User: An arginine on my target, a bAvd-like domain-containing protein from Oceanospirillales, touches both chains of an antibody Fv. What holds it, and what surrounds it?

Target: MGGSQFILRQKLEDFSFYFFPIIDRFPTREKWALCSQIKNCVYRLMRRCIQVEKSRDKRRFAFEMDVDMELLRYLIRLAHKSRYLNSKRLQTVSQKVGELGRILGGMLRSFGVQP

Starting Fv: VH: QVQLPESGPRLVKPSETLSLTCSVSGESISALFTFWTWIRQHPGKGLEWIGNINSNGQTYYSPSLKTRLTISIDTSKNQFYLRLNSATAADTAVYYCARYRSPVARILLGNAGMDVWGQGTTVTVSS VL: DIVMTQSPLSLPVTPGEPASISCRSSQSLVESNGKSDLDWYLQKPGQSPQLLIYLVSNRASGVPDRFSGSGSGTYFTLKISRVEAEDVGVYYCMQMVQDPMTFGQGTKVEIK

Co-folded model of the target and the binder:
Amino acid sequence: MGGSQFILRQKLEDFSFYFFPIIDRFPTREKWALCSQIKNCVYRLMRRCIQVEKSRDKRRFAFEMDVDMELLRYLIRLAHKSRYLNSKRLQTVSQKVGELGRILGGMLRSFGVQP
Amino acid sequence: QVQLPESGPRLVKPSETLSLTCSVSGESISALFTFWTWIRQHPGKGLEWIGNINSNGQTYYSPSLKTRLTISIDTSKNQFYLRLNSATAADTAVYYCARYRSPVARILLGNAGMDVWGQGTTVTVSS
Amino acid sequence: DIVMTQSPLSLPVTPGEPASISCRSSQSLVESNGKSDLDWYLQKPGQSPQLLIYLVSNRASGVPDRFSGSGSGTYFTLKISRVEAEDVGVYYCMQMVQDPMTFGQGTKVEIK
């Protein structure tokens, strides 16, 4: 079984299967703007999980994931403020992002980095 | 203060490639919630959308032009480009570039839509 | 393609009086969020187009409050409460609800 970066990558995949169909229904004008930014943020997080596994510079990549997690939360909040997500959907998405954040926090602590 | 000057050859021969550059000044071409647009206006006619590109290089093209059209972006030069292959006289028009702010940008920036336009450049396709 | 039809195509006006331009779409402009989505642009003589109204009714920065937009679904209106000489030009409605992005044919507003 892999380490926390393997678990986080699998949870990010599950999150994308849940969330990407939702954002694909956002207004057409967002397809190449907000929607693109959200998808790229999630893909970047996945790439960083692989980099953490394969690199000696694990702490740098883990810190970059923490930054991207904050960006993801921000983009989701903007989607809700724009009324693309109702409050029920926001709560579910936020709970799923919270789980990702807790796994990342554990990974940061294992590398000696406080979140 | 954001400006979008268009540049490129003003005369293009039939069957050759129409090539234009839009230079973005006063902000980063990588600005969030933004994509960059080419629009043209034939002599005495209205506005026709050509295509869009975002800072990640994702493009969307008018179906009528798609087979001849390439839009590209160079974020290091803060520029985006239009190439229209196999030009004909029907491609004679004023060409505009424009900044498009998606609706989510309204929350942060107060505007959405094509809020900044270039001055336009006339391209004539003739022998 | 969604066809955008403006009326009238030519609108002579007297300064100080109201003006109204309509825009009709061949298909609904309601997005998945339940809101209609349509822009208005003005092209003054010899100039590039400029944004007036976005998302049906929102004035762009710097646009005077004499301009207002309304409508939903397939029918939209731009109103000028008191026309000024500087308001002459060609007005275009535009949709980006469905690909490809399309403009109305334009309404030329000019002083009588």

Advisor: The structures and binding effects here all come from computation, not experiment. Numbering runs sequentially along each chain; antibody residues are marked heavy or light, and the others are the target's.

That arginine, Arg29, forms salt bridges with light Asp37 and light Asp39 and rests against heavy Tyr100, heavy Pro103 and light Met96. Nearby, the heavy chain gathers around Trp32 and covers a hydrophobic patch of Leu34, Leu75 and Leu78. Each round modifies the template, meaning the best design so far.

User: Heavy Phe33 covers those leucines, while light Glu31 touches Pro27 and hydrogen-bonds to the Thr28 backbone. Any binding benefit from heavy Phe33 to Gln with light Glu31 to Tyr?

Advisor: None. The pair is a predicted liability. The glutamine touches Leu34 and hydrogen-bonds to its backbone and to Gln37, but leaves Leu75 and Leu78. The tyrosine keeps only Pro27. A polar group may suit the leucine patch poorly, though either substitution could be responsible.

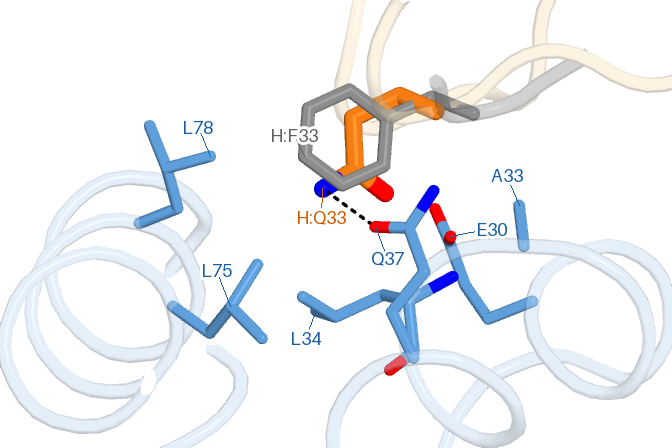
Heavy Phe33 to Gln near Leu34, Gln37, Leu75 and Leu78, with the old side chain gray, the new one orange and target residues blue. Dashes in these pictures mark polar contacts in a single prediction; a bond that most other predictions lack is treated as absent in the text.

User: Heavy Asn56 hydrogen-bonds to Ser36. Will the target be bound less tightly after heavy Asn56 to Ser, plus heavy Phe33 to Val at the leucine patch?

Advisor: No, about equally tightly in the model, so the template stays. The valine loses the leucines but bonds to Gln37 through its backbone, and the serine bonds to Asn40. New contacts elsewhere, including heavy Leu32 against Tyr74, may offset the lost packing.

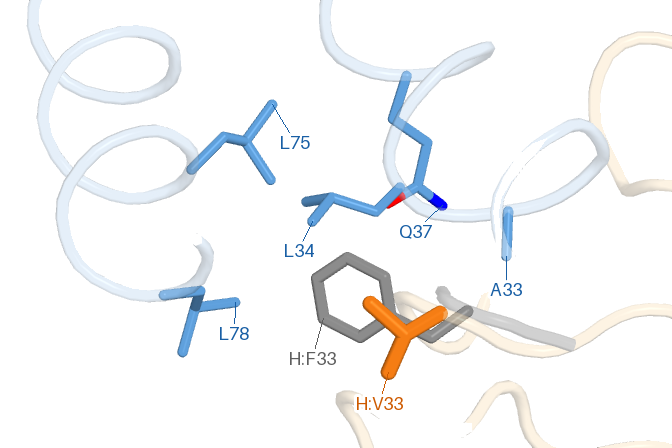
Heavy Phe33 to Val, with Leu34, Gln37, Leu75 and Leu78.

User: Heavy Thr34 only grazes Ala33, as light Leu38 does Arg29. Does heavy Thr34 to Phe with light Leu38 to Tyr reduce affinity?

Advisor: Yes, predicted affinity falls sharply. Neither ring finds a lasting target contact, and hydrogen bonds disappear between heavy Ser102 and Glu30 and between light Ser32 and the Arg25 backbone. The added bulk may displace the binding loops.

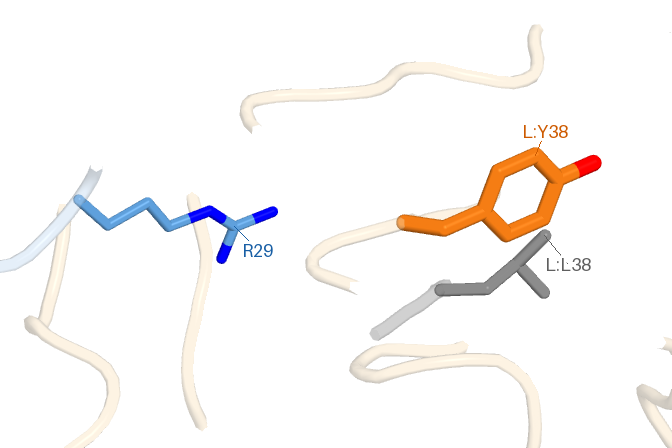
Light Leu38 to Tyr, with Arg29.

User: Heavy Ser102 has that hydrogen bond to Glu30. Any benefit from heavy Ser102 to Gln?

Advisor: None. It is a large predicted liability, even though the glutamine bonds to the backbones of Arg29, Glu30, Ala33 and Leu34. The added contacts don't explain the drop; perhaps the space fits only a small residue.

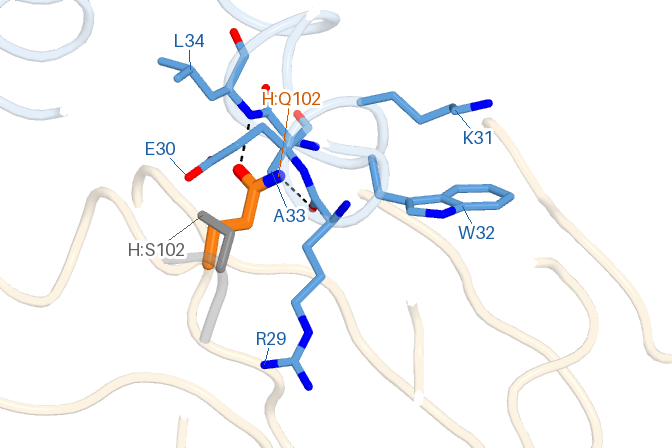
Heavy Ser102 to Gln beside the stretch from Arg29 to Leu34.

User: Light Glu31 meets Pro27 and Thr28, and light Met96 lies against Arg29. Will binding be looser after light Glu31 to Phe and light Met96 to Asp?

Advisor: Yes, looser by prediction. The phenylalanine keeps only Pro27, and the aspartate touches Arg29 without forming a salt bridge. An unpaired charge could be costly, as could a ring at light position 31, but their effects aren't separated.

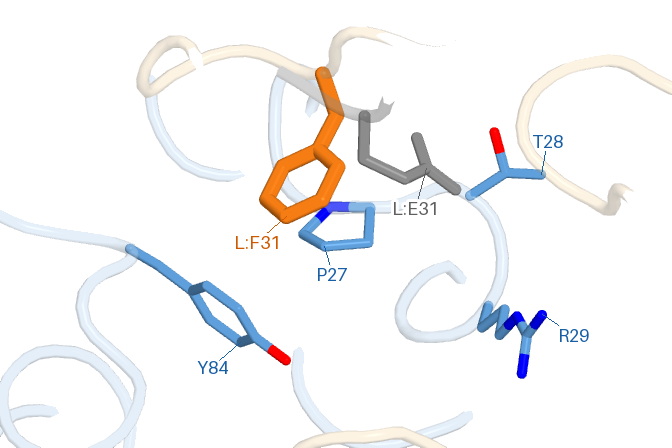
Light Glu31 to Phe, with Pro27, Thr28, Arg29 and Tyr84.

User: Heavy Leu32 leans on Gln37, and heavy Asn56 bonds to Ser36. Does heavy Leu32 to Met with heavy Asn56 to Phe reduce affinity?

Advisor: No, it raises computed affinity, and both enter the template. The methionine still meets Gln37, while the phenylalanine spreads over Ser36, Gln37 and Asn40. Even polar helix residues offer a ring surface to lie on, which may outweigh the lost hydrogen bond, although the methionine could contribute too.

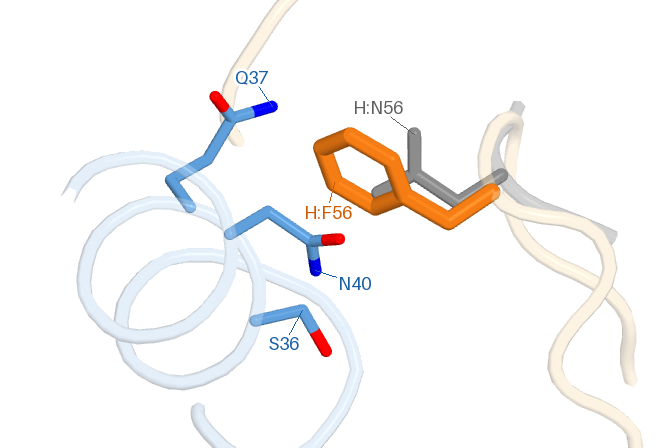
Heavy Asn56 to Phe, with Ser36, Gln37 and Asn40.

User: Heavy Phe56 now covers that helix, and light Leu38 still skims Arg29. Any benefit from heavy Phe56 to Ser with light Leu38 to Met?

Advisor: None. The model treats them as a liability. The serine hydrogen-bonds to Asn40, and the methionine hardly reaches Arg29. Losing the ring's broad contact is the likelier cause, though it isn't tested alone.

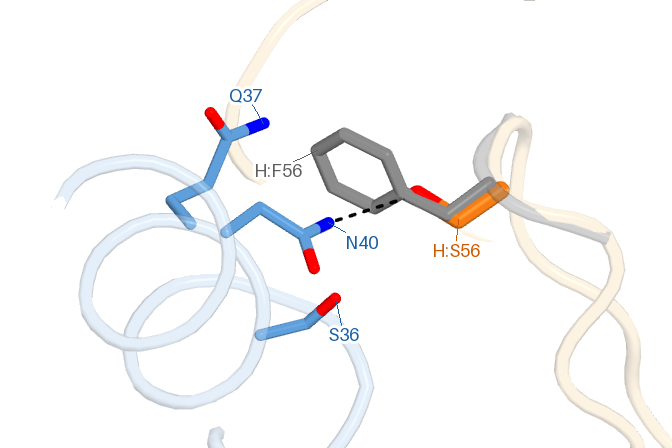
Heavy Phe56 to Ser, with Ser36, Gln37 and Asn40.

User: Heavy Phe35 sits against Trp32. Will the target be held less tightly after heavy Phe35 to Ala?

Advisor: No, it is predicted to be held about as tightly, and the template keeps phenylalanine. Alanine still touches Trp32, and heavy Tyr100 now does too, so neighbors may make up for the missing ring.

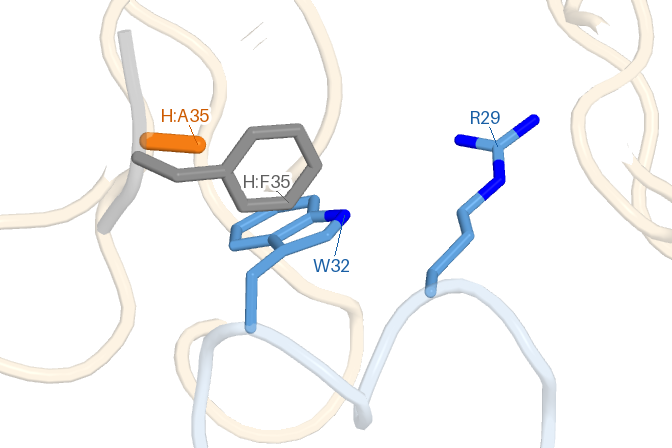
Heavy Phe35 to Ala, with Arg29 and Trp32.

User: Light Glu31 still touches Pro27 and bonds to the Thr28 backbone. Does light Glu31 to Asp reduce affinity?

Advisor: No, predicted affinity rises, and the substitution joins the template. Aspartate keeps Pro27 without the Thr28 bond. Elsewhere, light Leu55 reaches Arg29 and heavy Leu108 leaves Leu78. These contacts give no clear explanation, but a shorter acid may fit the loop better.

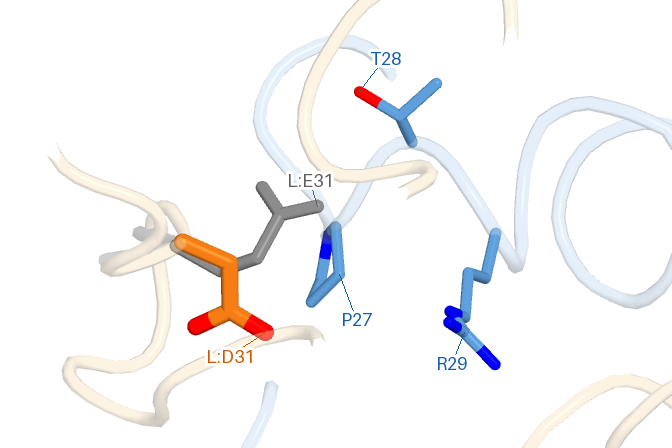
Light Glu31 to Asp, with Pro27, Thr28 and Arg29.

User: Heavy Phe33 contacts the leucine patch and Gln37, while heavy Pro103 presses on Arg29. Any benefit from heavy Phe33 to Ser with heavy Pro103 to Ser?

Advisor: None. Binding is expected to suffer. Heavy Ser33 merely brushes Ala33 and Gln37, and heavy Ser103 scarcely reaches Glu30. Lost packing at either position could account for it, and removing proline may also loosen the loop.

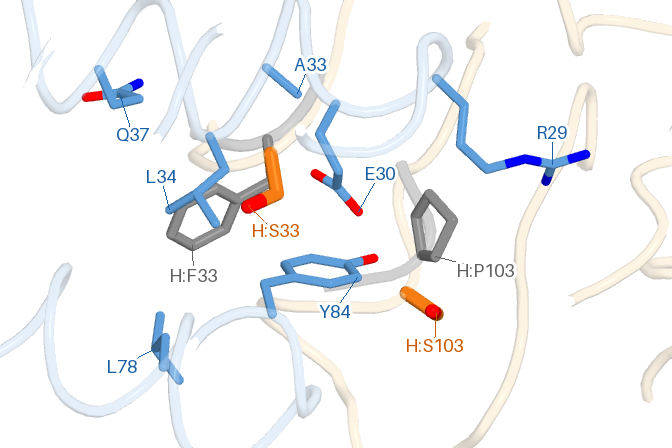
Heavy Phe33 to Ser and heavy Pro103 to Ser, with Arg29, Glu30, Ala33, Leu34, Gln37 and Leu78.

User: Heavy Tyr60 rests on Trp32, and heavy Tyr100 lies against Arg29 and hydrogen-bonds to it. Will binding be looser after heavy Tyr60 to Asp and heavy Tyr100 to Phe?

Advisor: No, it is modelled as tighter, and both are carried forward. The aspartate forms a salt bridge with Lys31 and hydrogen-bonds to Trp32 while staying against it. The phenylalanine retains the Arg29 packing without the hydrogen bond. Pairing an acid with the lysine plausibly helps, but the credit belongs to the substitutions jointly.

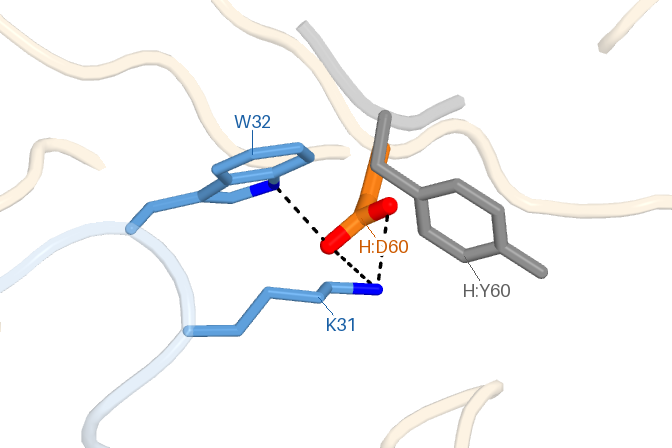
Heavy Tyr60 to Asp, with Lys31 and Trp32.

User: Heavy Gln58 touches Trp32 and bonds to Ser36. Does heavy Gln58 to Leu reduce affinity?

Advisor: No, predicted affinity stays about level, and the template is unchanged. Leucine lies against Lys31 and Trp32. However, Lys31 loses its salt bridges to heavy Asp60 and light Asp99, and heavy Asp60 loses its bond to Trp32. Nonpolar contact seems to balance the polar losses.

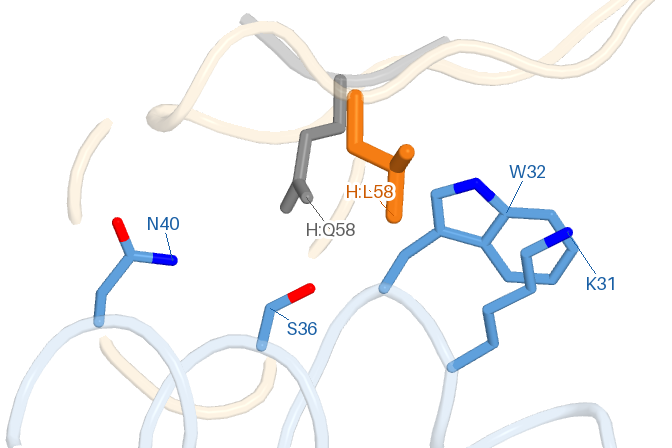
Heavy Gln58 to Leu, with Lys31, Trp32, Ser36 and Asn40.

User: Heavy Ser102 now both nestles against Glu30 and bonds to it. Any benefit from heavy Ser102 to Phe?

Advisor: None. It is a severe predicted liability. The ring contacts Arg29, Glu30, Trp32 and Ala33, but the Glu30 bond goes, along with heavy Asp60's salt bridge and hydrogen bond. As with glutamine, a larger side chain probably crowds this spot.

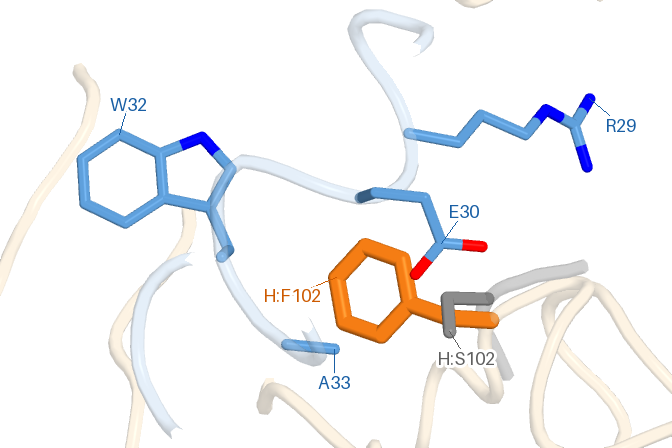
Heavy Ser102 to Phe, with Arg29, Glu30, Trp32 and Ala33.

User: Heavy Thr59 makes only glancing contact with Trp32. Will the target be bound less tightly after heavy Thr59 to Tyr?

Advisor: No, about equally tightly by prediction, so threonine stays. Tyrosine hardly touches Trp32 either, suggesting this side chain is peripheral to the interface.

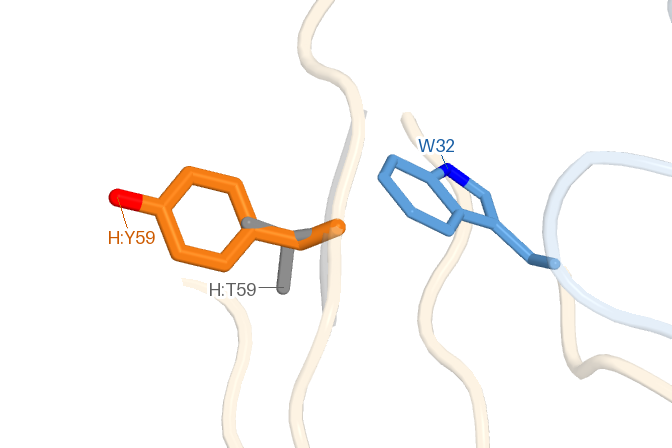
Heavy Thr59 to Tyr, with Trp32.

User: Which design comes out best overall?

Advisor: The template carrying heavy Leu32 to Met, heavy Asn56 to Phe, heavy Tyr60 to Asp, heavy Tyr100 to Phe and light Glu31 to Asp. It is predicted to bind far better than the starting Fv, and its interface is modelled with confidence.

Its sequence: VH: QVQLPESGPRLVKPSETLSLTCSVSGESISAMFTFWTWIRQHPGKGLEWIGNINSFGQTDYSPSLKTRLTISIDTSKNQFYLRLNSATAADTAVYYCARFRSPVARILLGNAGMDVWGQGTTVTVSS VL: DIVMTQSPLSLPVTPGEPASISCRSSQSLVDSNGKSDLDWYLQKPGQSPQLLIYLVSNRASGVPDRFSGSGSGTYFTLKISRVEAEDVGVYYCMQMVQDPMTFGQGTKVEIK

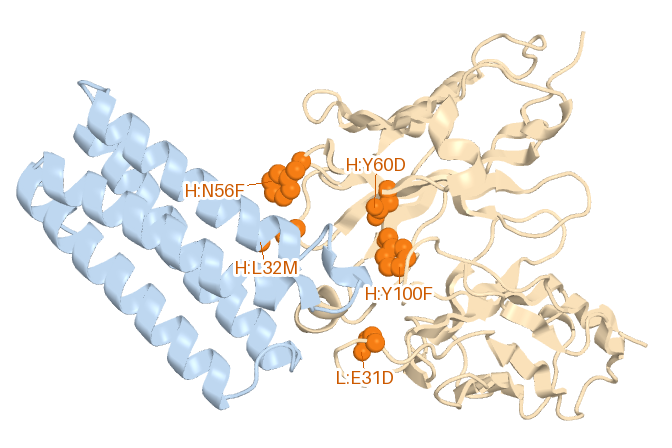
The whole final complex, with the target pale blue, the binder pale orange and side chains that differ from the start as orange spheres.

User: What does this target want from a binder?

Advisor: The predictions favor enclosing Arg29 with acids at light positions 37 and 39 and nonpolar side chains at heavy 100, heavy 103 and light 96. They favor a small hydrogen-bonding serine at heavy 102 for Glu30, and a short acid at light 31 beside Pro27. On the evidence of paired substitutions, they also favor a ring at heavy 56 over the helix and an acid at heavy 60 facing Lys31 and Trp32. Heavy Phe33 and heavy Val104 cover the leucine patch, though valine at heavy 33 is tolerated in one pairing. Heavy 35, 58 and 59 each accept the substitution tried.

The clearest thing to avoid is bulk at heavy 102, however many contacts it adds. With less certainty about which substitution is to blame, the predictions also disfavor rings at heavy 34, light 38 and light 31, polar residues at heavy 33 and 103, and an acid at light 96.